The target is a repressor protein.

Target sequence: MKDRELIERLGGTAAVAVSLGTSYQRVYNWTTRGIPPAVKLEHPELFLSEEPPVLPRRKRGRAAKPSEETPEPTP

Starting nanobody, numbered sequentially along its chain: QVQLVESGGALVQPGGSLRLSCAASGFTEEILAARWYRQAPGKEREWVAGMIFVNDPISYEDSVKGRFTISRDDARNTVYLQMNSLKPEDTAVYYCNVFARRFYWGQGTQVTVSS

This is the structural model for those sequences.
Amino acid sequence: MKDRELIERLGGTAAVAVSLGTSYQRVYNWTTRGIPPAVKLEHPELFLSEEPPVLPRRKRGRAAKPSEETPEPTP
Amino acid sequence: QVQLVESGGALVQPGGSLRLSCAASGFTEEILAARWYRQAPGKEREWVAGMIFVNDPISYEDSVKGRFTISRDDARNTVYLQMNSLKPEDTAVYYCNVFARRFYWGQGTQVTVSS
């Protein structure tokens, strides 16, 4: 899947920008230049998934949800 | 059973080199990316290097660029971190992380750089 198509599948430039907390223009540039490897490595569940989620265009204004645990810090 | 086992951590003098290994076993899903993290005592865990397994794009944290090299051996299902020109500030527990449908972490290997 090309990076442009992946951005569209994720919900478009605006949705990706909101989700990552970055500018619309930065994400728009990725549609022609490709998504930087550092960004893909930071969010592999978005950019390397075989079934990427669909992201909302704006974040909902609610309290932080304690739903994501950090990876286990010790064995 | 899915396992990630890091090895290669040791005590080394400044300017020395080490190669860390992260051996993956028991995976039924394709590994799509690997990352190395480190955590020094009293500090937050920080990202060091990462590789995407499609066409092997690589990215490094700025302080290790030119000194560290991430690589892999598909036949052995192993990811490496070659660390050259080691400095005391590189002292940390180094963790391997892979993405294969979800994240997996190794137990870590201790690297100590001291004169």

Every structure and every change in binding described here is computed, not measured.

## Variant 1: L32Y + F99Y

The binder's Leu32, in CDR1, rests against the target's Leu48, while Phe99, in CDR3, covers the target's Pro44, Glu45 and Leu48. What happens when L32Y + F99Y puts tyrosine at both positions?

Prediction: Binding is expected to stay about the same, so the starting design remains the current lead. Tyr32 trades Leu48 for packing and a hydrogen bond with the target's Glu50, Tyr99 keeps the old partners, and the binder's Arg35 now reaches Pro44. The edits could each be neutral, or they could cancel out.

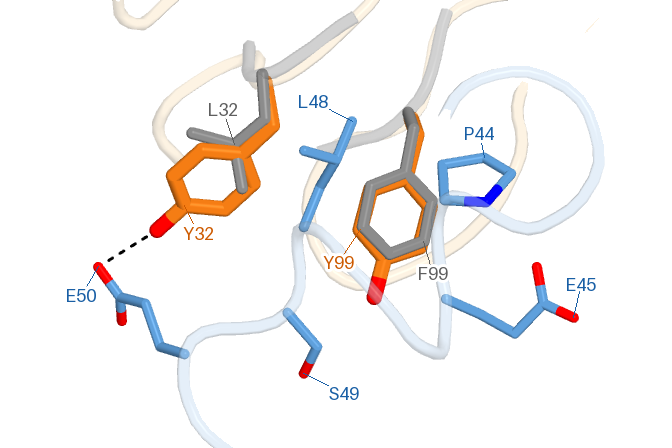
L32Y + F99Y, with old side chains in gray, new ones in orange, and target residues including Pro44, Glu45, Leu48 and Glu50 in blue. Throughout, dashed lines are the polar contacts of just the one model drawn; the discussion ignores those that don't recur across predictions.

## Variant 2: F103I

Phe103, in the binder's CDR3, lies against the target's Pro44 and Glu45. Does it matter if F103I exchanges its ring for a branched side chain?

Prediction: The variant is expected to be a comparable binder, and the edit is not kept. Ile103 touches the same residues, suggesting that this contact does not require a ring. The binder's Glu30 also no longer sits near the target's like-charged Glu50, with no evident benefit.

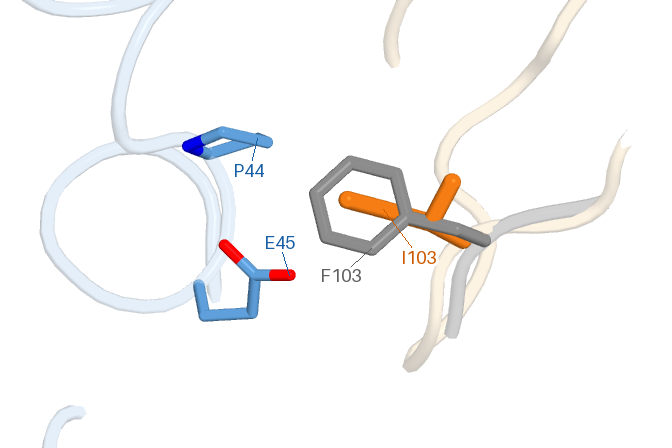
F103I beside the target's Pro44 and Glu45.

## Variant 3: L32I

L32I keeps the binder's contact with target Leu48 in the hands of a hydrophobic residue, but one that branches nearer the backbone. How much does that shape count?

Prediction: Little change in binding is expected, and the current lead stays. Ile32 still meets Leu48, the binder's Arg35 gains the target's Pro44, and the binder's Glu30 is no longer close to the target's Glu50. Isoleucine probably offers much the same chemistry as leucine.

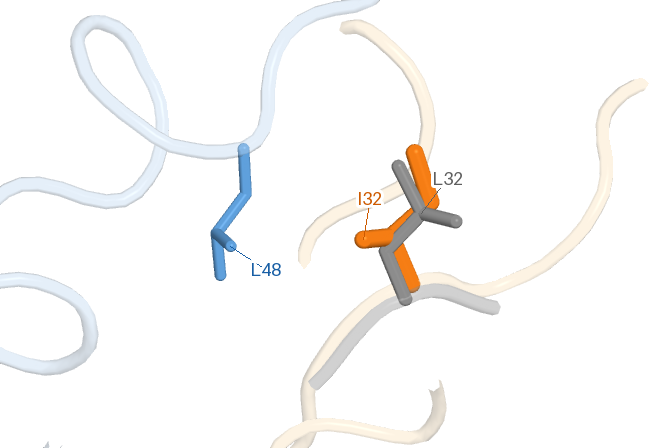
L32I next to the target's Leu48.

## Variant 4: L32Y + I52L

The binder's Ile52, in CDR2, nestles among the target's Pro37, Lys40, Leu41 and Leu48, sharing the last with the binder's Leu32. How does L32Y + I52L fare?

Prediction: This is expected to be a weaker binder, and it is set aside. It cannot be placed reliably on the target, so its contacts are unknown. Tyr32 is tolerated in variant 1, which casts suspicion on I52L: leucine may have the wrong shape for this closely surrounded spot.

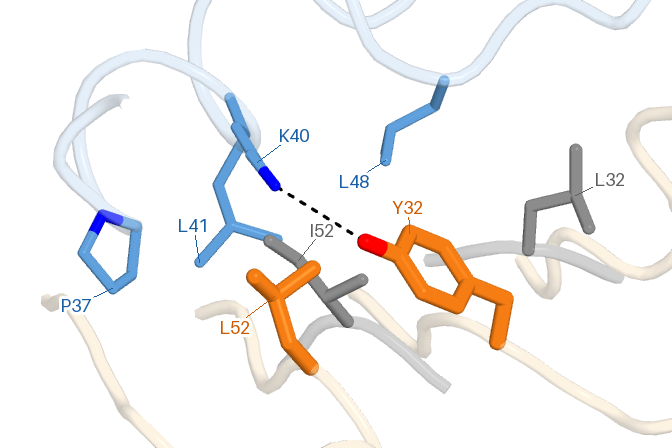
L32Y + I52L with the target's Pro37, Lys40, Leu41 and Leu48.

## Variant 5: A33G + S59T

In the binder, Ala33 of CDR1 grazes the target's Leu41 and Leu48, and Ser59 of CDR2 sits against the target's Ala38. What if A33G + S59T removes a methyl group from one and adds it to the other?

Prediction: Weaker binding is expected, with no dependable bound structure, and neither edit is kept. Glycine may loosen the backbone, or threonine may crowd Ala38, but the effects cannot be separated.

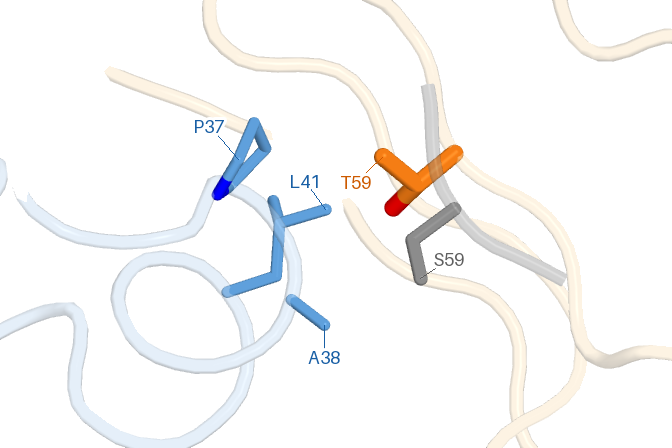
S59T near the target's Pro37, Ala38 and Leu41.

## Variant 6: A34P + S59D

The binder's Ala34, in CDR1, only brushes the target's Leu41, while its Ser59 contacts the target's Ala38. What comes of adding a proline and a negative charge with A34P + S59D?

Prediction: The variant is expected to be a far weaker binder and is dropped. Its position on the target is uncertain. Proline could disrupt backbone hydrogen bonding, and aspartate could be costly to bury against a nonpolar alanine.

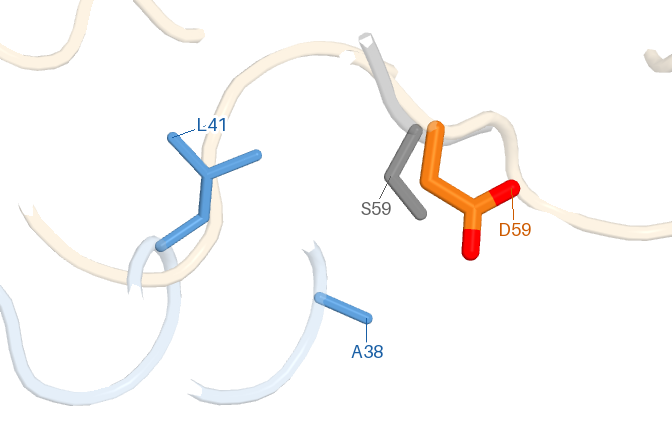
S59D, overlaid on the earlier design's pose, with the target's Ala38 and Leu41.

## Variant 7: L32Y

The current lead still has Leu32 against the target's Leu48. What does L32Y do on its own?

Prediction: A stronger binder is expected, and it becomes the current lead. Tyr32 lies against the target's Glu50 and hydrogen-bonds to it, while the binder's Arg35 picks up the target's Pro44. A hydroxyl donor suits a carboxylate, which plausibly explains the gain. By comparison, F99Y appears to cancel this benefit in variant 1, and I52L appears to cause the loss in variant 4.

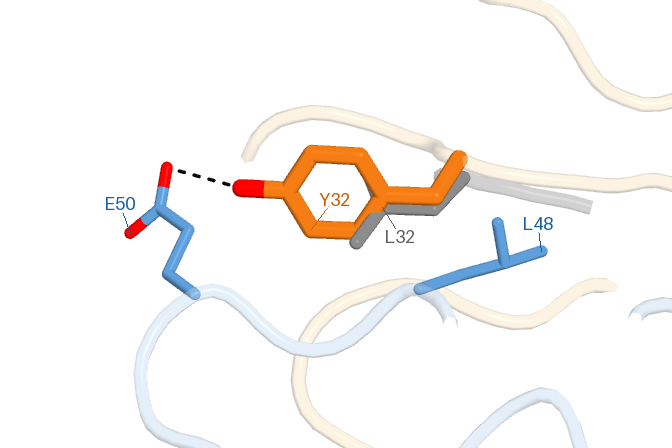
L32Y with the target's Leu48 and Glu50.

## Variant 8: R101D

Arg101, in the binder's CDR3, has no lasting contact with the target. What follows when R101D reverses its charge?

Prediction: Binding is expected to be far weaker than for the current lead, so Arg101 stays. No reliable placement emerges, and direct contacts do not explain the loss. The edit might alter the loop's shape or bring negative charge toward the target's glutamates.

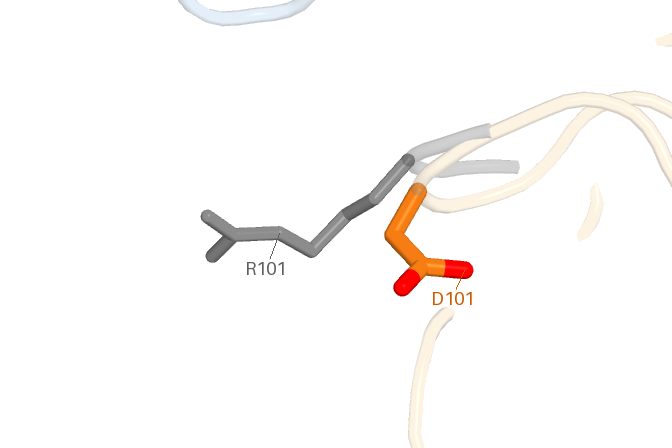
R101D, overlaid on the earlier design's pose, with no target residue near enough to draw.

## Variant 9: E29H + P57F

The binder's Glu29, in CDR1, makes no consistent contact, and its Pro57, in CDR2, touches the target's Pro37. How does the design respond to E29H + P57F?

Prediction: It is expected to be a far stronger binder, and both edits join Tyr32 in the current lead. Phe57 spreads across the target's Pro37, Ala38 and Leu41, while His29 still finds no steady partner. The binder shifts, and its Arg35 gains a hydrogen bond to the backbone of target Glu42. Its Ser59 leaves target Ala38, and its Phe99 leaves target Leu48. A broad ring covering nonpolar surface is the likeliest explanation, although neither edit is tested alone.

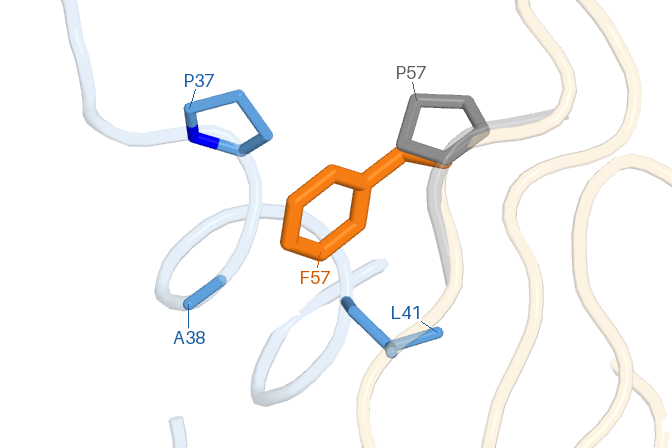
P57F with the target's Pro37, Ala38 and Leu41, the old binder overlaid on the new pose.

## Variant 10: R35V + G50S

The binder's Arg35, in CDR1, now hydrogen-bonds to the target's backbone at Leu41 and Glu42 and lies against Leu41, Pro44 and Pro73. Gly50, in CDR2, skims that same Leu41. What is the effect of R35V + G50S?

Prediction: A much weaker binder is expected, with no clear bound arrangement, and the current lead stands. Valine's side chain cannot supply arginine's hydrogen bonds, which is a likely cause, though serine may also crowd the space beside Leu41.

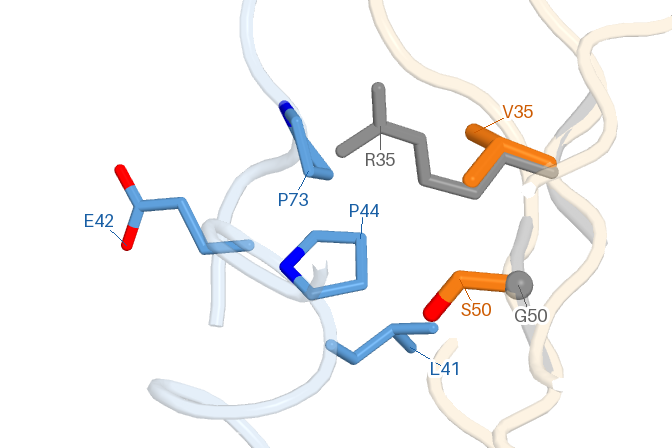
R35V + G50S, overlaid on the earlier design's pose, with the target's Leu41, Glu42, Pro44 and Pro73.

## Variant 11: R35N + F99Y

The binder's Arg35 bonds to the target's backbone, and its Phe99 now rests on the target's Pro44, Glu45 and Ser49. R35N + F99Y puts an amide at the first position and adds a hydroxyl at the second. Where does that leave binding?

Prediction: It is expected to be far weaker, and both edits are discarded. The modelled complex is too uncertain to show contacts. Asparagine can donate hydrogen bonds but is probably too short to reach, and Tyr99 may add to the loss.

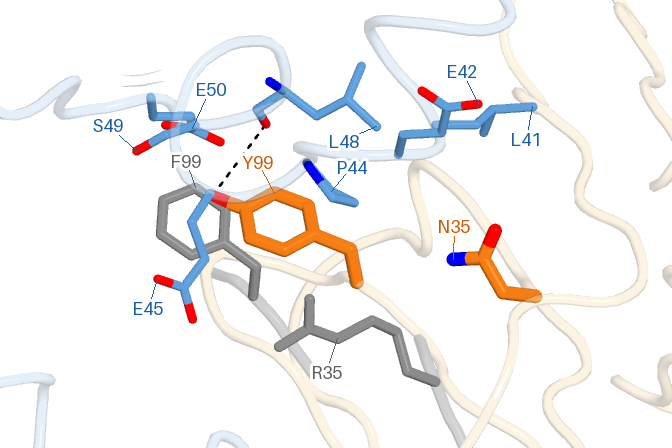
R35N + F99Y among target residues including Leu41, Glu42, Pro44, Glu45 and Ser49.

## Variant 12: A33Y

The binder's Ala33 lies just within reach of the target's Leu41, Pro44 and Leu48. What happens when A33Y places a large ring there?

Prediction: This variant is expected to be a much weaker binder, so alanine is retained. It finds no convincing fit on the target. Alanine's light contact may reflect a narrow gap that cannot hold tyrosine.

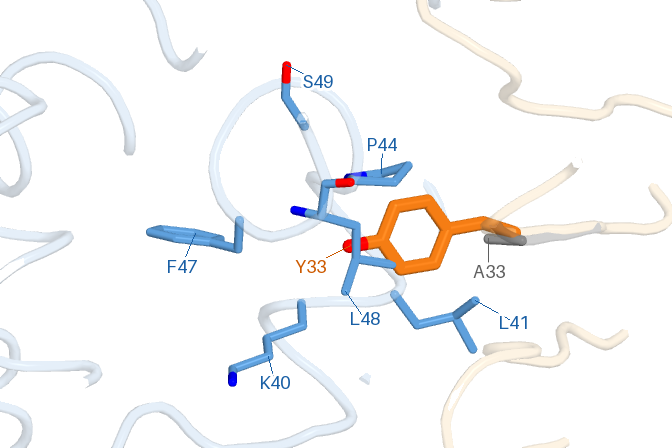
A33Y, overlaid on the earlier design's pose, with target residues including Leu41, Pro44 and Leu48.

## Variant 13: A33P + A34R

The binder's Ala33 and Ala34 both graze the target's Leu41, and Ala33 also brushes Pro44 and Leu48. How does A33P + A34R compare with the current lead?

Prediction: Far weaker binding is expected, and the pair is not kept. Pro33 presses against Leu48, Arg34 hardly reaches Leu41, and the binder's Ile52 loses the target's Lys40. These modest changes do not account for so large a loss, which may instead come from strain within the binder.

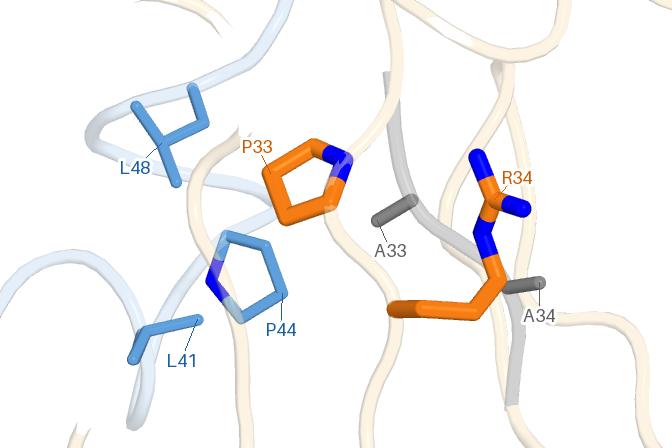
A33P + A34R facing the target's Leu41, Pro44 and Leu48.

## Variant 14: F99L

The ring of the binder's Phe99 lies over the target's Pro44, Glu45 and Ser49. What does F99L, smaller but still hydrophobic, do here?

Prediction: The result is expected to be a far weaker binder, with no trustworthy placement, and Phe99 stays. Leucine probably cannot reproduce the flat face that a ring presents to proline. Position 103, by contrast, tolerates losing its ring in variant 2.

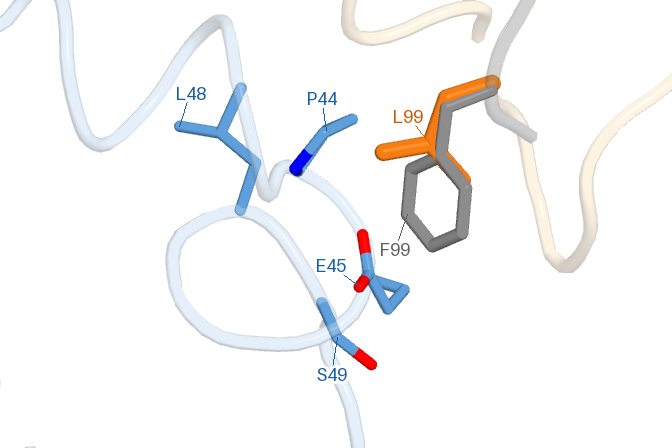
F99L, overlaid on the earlier design's pose, with the target's Pro44, Glu45, Leu48 and Ser49.

## Variant 15: F99K

The target surface beneath the binder's Phe99 includes the acidic Glu45 alongside Pro44 and Ser49. How does a positive charge, introduced by F99K, fare there?

Prediction: Binding is again expected to be much weaker, and the current lead is unchanged. No well-defined complex emerges. Any attraction to Glu45 apparently fails to make up for the ring's packing.

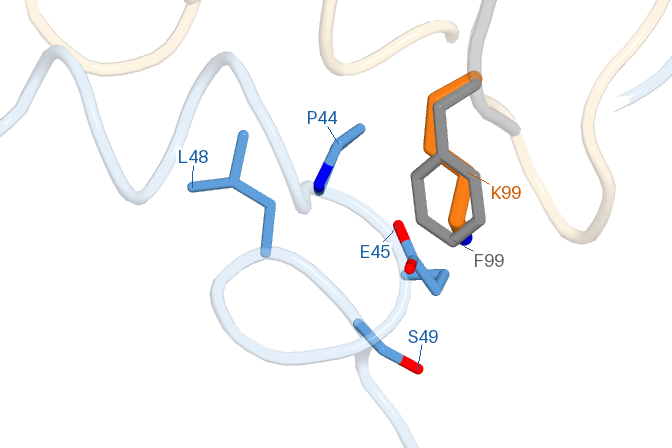
F99K, overlaid on the earlier design's pose, beside the target's Pro44, Glu45, Leu48 and Ser49.

## Variant 16: E30P + Y32R

In the binder's CDR1, Glu30 now has no steady partner, while Tyr32 touches the target's Leu48 and Glu50 and hydrogen-bonds to the latter. What does E30P + Y32R change?

Prediction: The variant is expected to be a stronger binder and becomes the current lead. Arg32 lies along Glu50 and forms a salt bridge with it, while Pro30 only grazes it. Charge pairing probably suits this glutamate better than a neutral hydrogen bond does. Proline may also help by removing an acid or stiffening the loop, so the credit cannot be assigned.

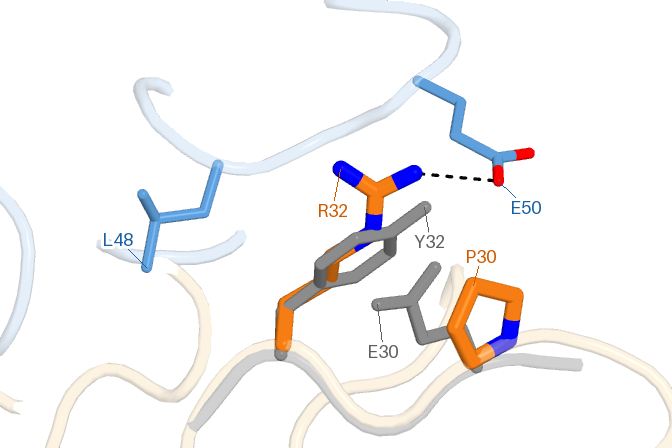
E30P + Y32R with the target's Leu48 and Glu50.

## What this target wants

The best design overall carries E29H + E30P + L32R + P57F. It is expected to be a far stronger binder than the starting nanobody, and its interface is modelled with confidence.

Final sequence: QVQLVESGGALVQPGGSLRLSCAASGFTHPIRAARWYRQAPGKEREWVAGMIFVNDFISYEDSVKGRFTISRDDARNTVYLQMNSLKPEDTAVYYCNVFARRFYWGQGTQVTVSS

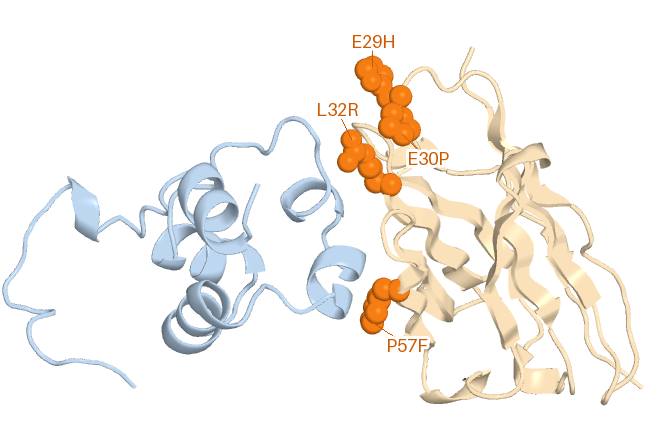
The whole final complex, with the target in pale blue, the binder in pale orange and side chains that differ from the start as orange spheres.

The predictions favor well-fitted hydrophobic side chains over the target's helical surface. The binder's Phe57 covers target Pro37, Ala38 and Leu41, and its Ile52 fits among target Pro37, Lys40, Leu41 and Leu48, where even leucine appears a poor substitute. Over the target's Pro44 and Glu45, binder position 99 favors phenylalanine above tyrosine, leucine or lysine, while position 103 accepts phenylalanine or isoleucine.

They also favor long polar side chains with definite partners. The binder's Arg35 reaches the target's backbone at Leu41 and Glu42. Binder position 32 does best when it engages target Glu50, through tyrosine or, better still when paired with Pro30, arginine.

The predictions argue against bulk at binder position 33 and against an acid in place of Arg101, despite its lack of steady contact. Variants that shorten the binder's Arg35 or alter its Ala34, Gly50 or Ser59 are also expected to bind more weakly, although each of those edits comes paired with another.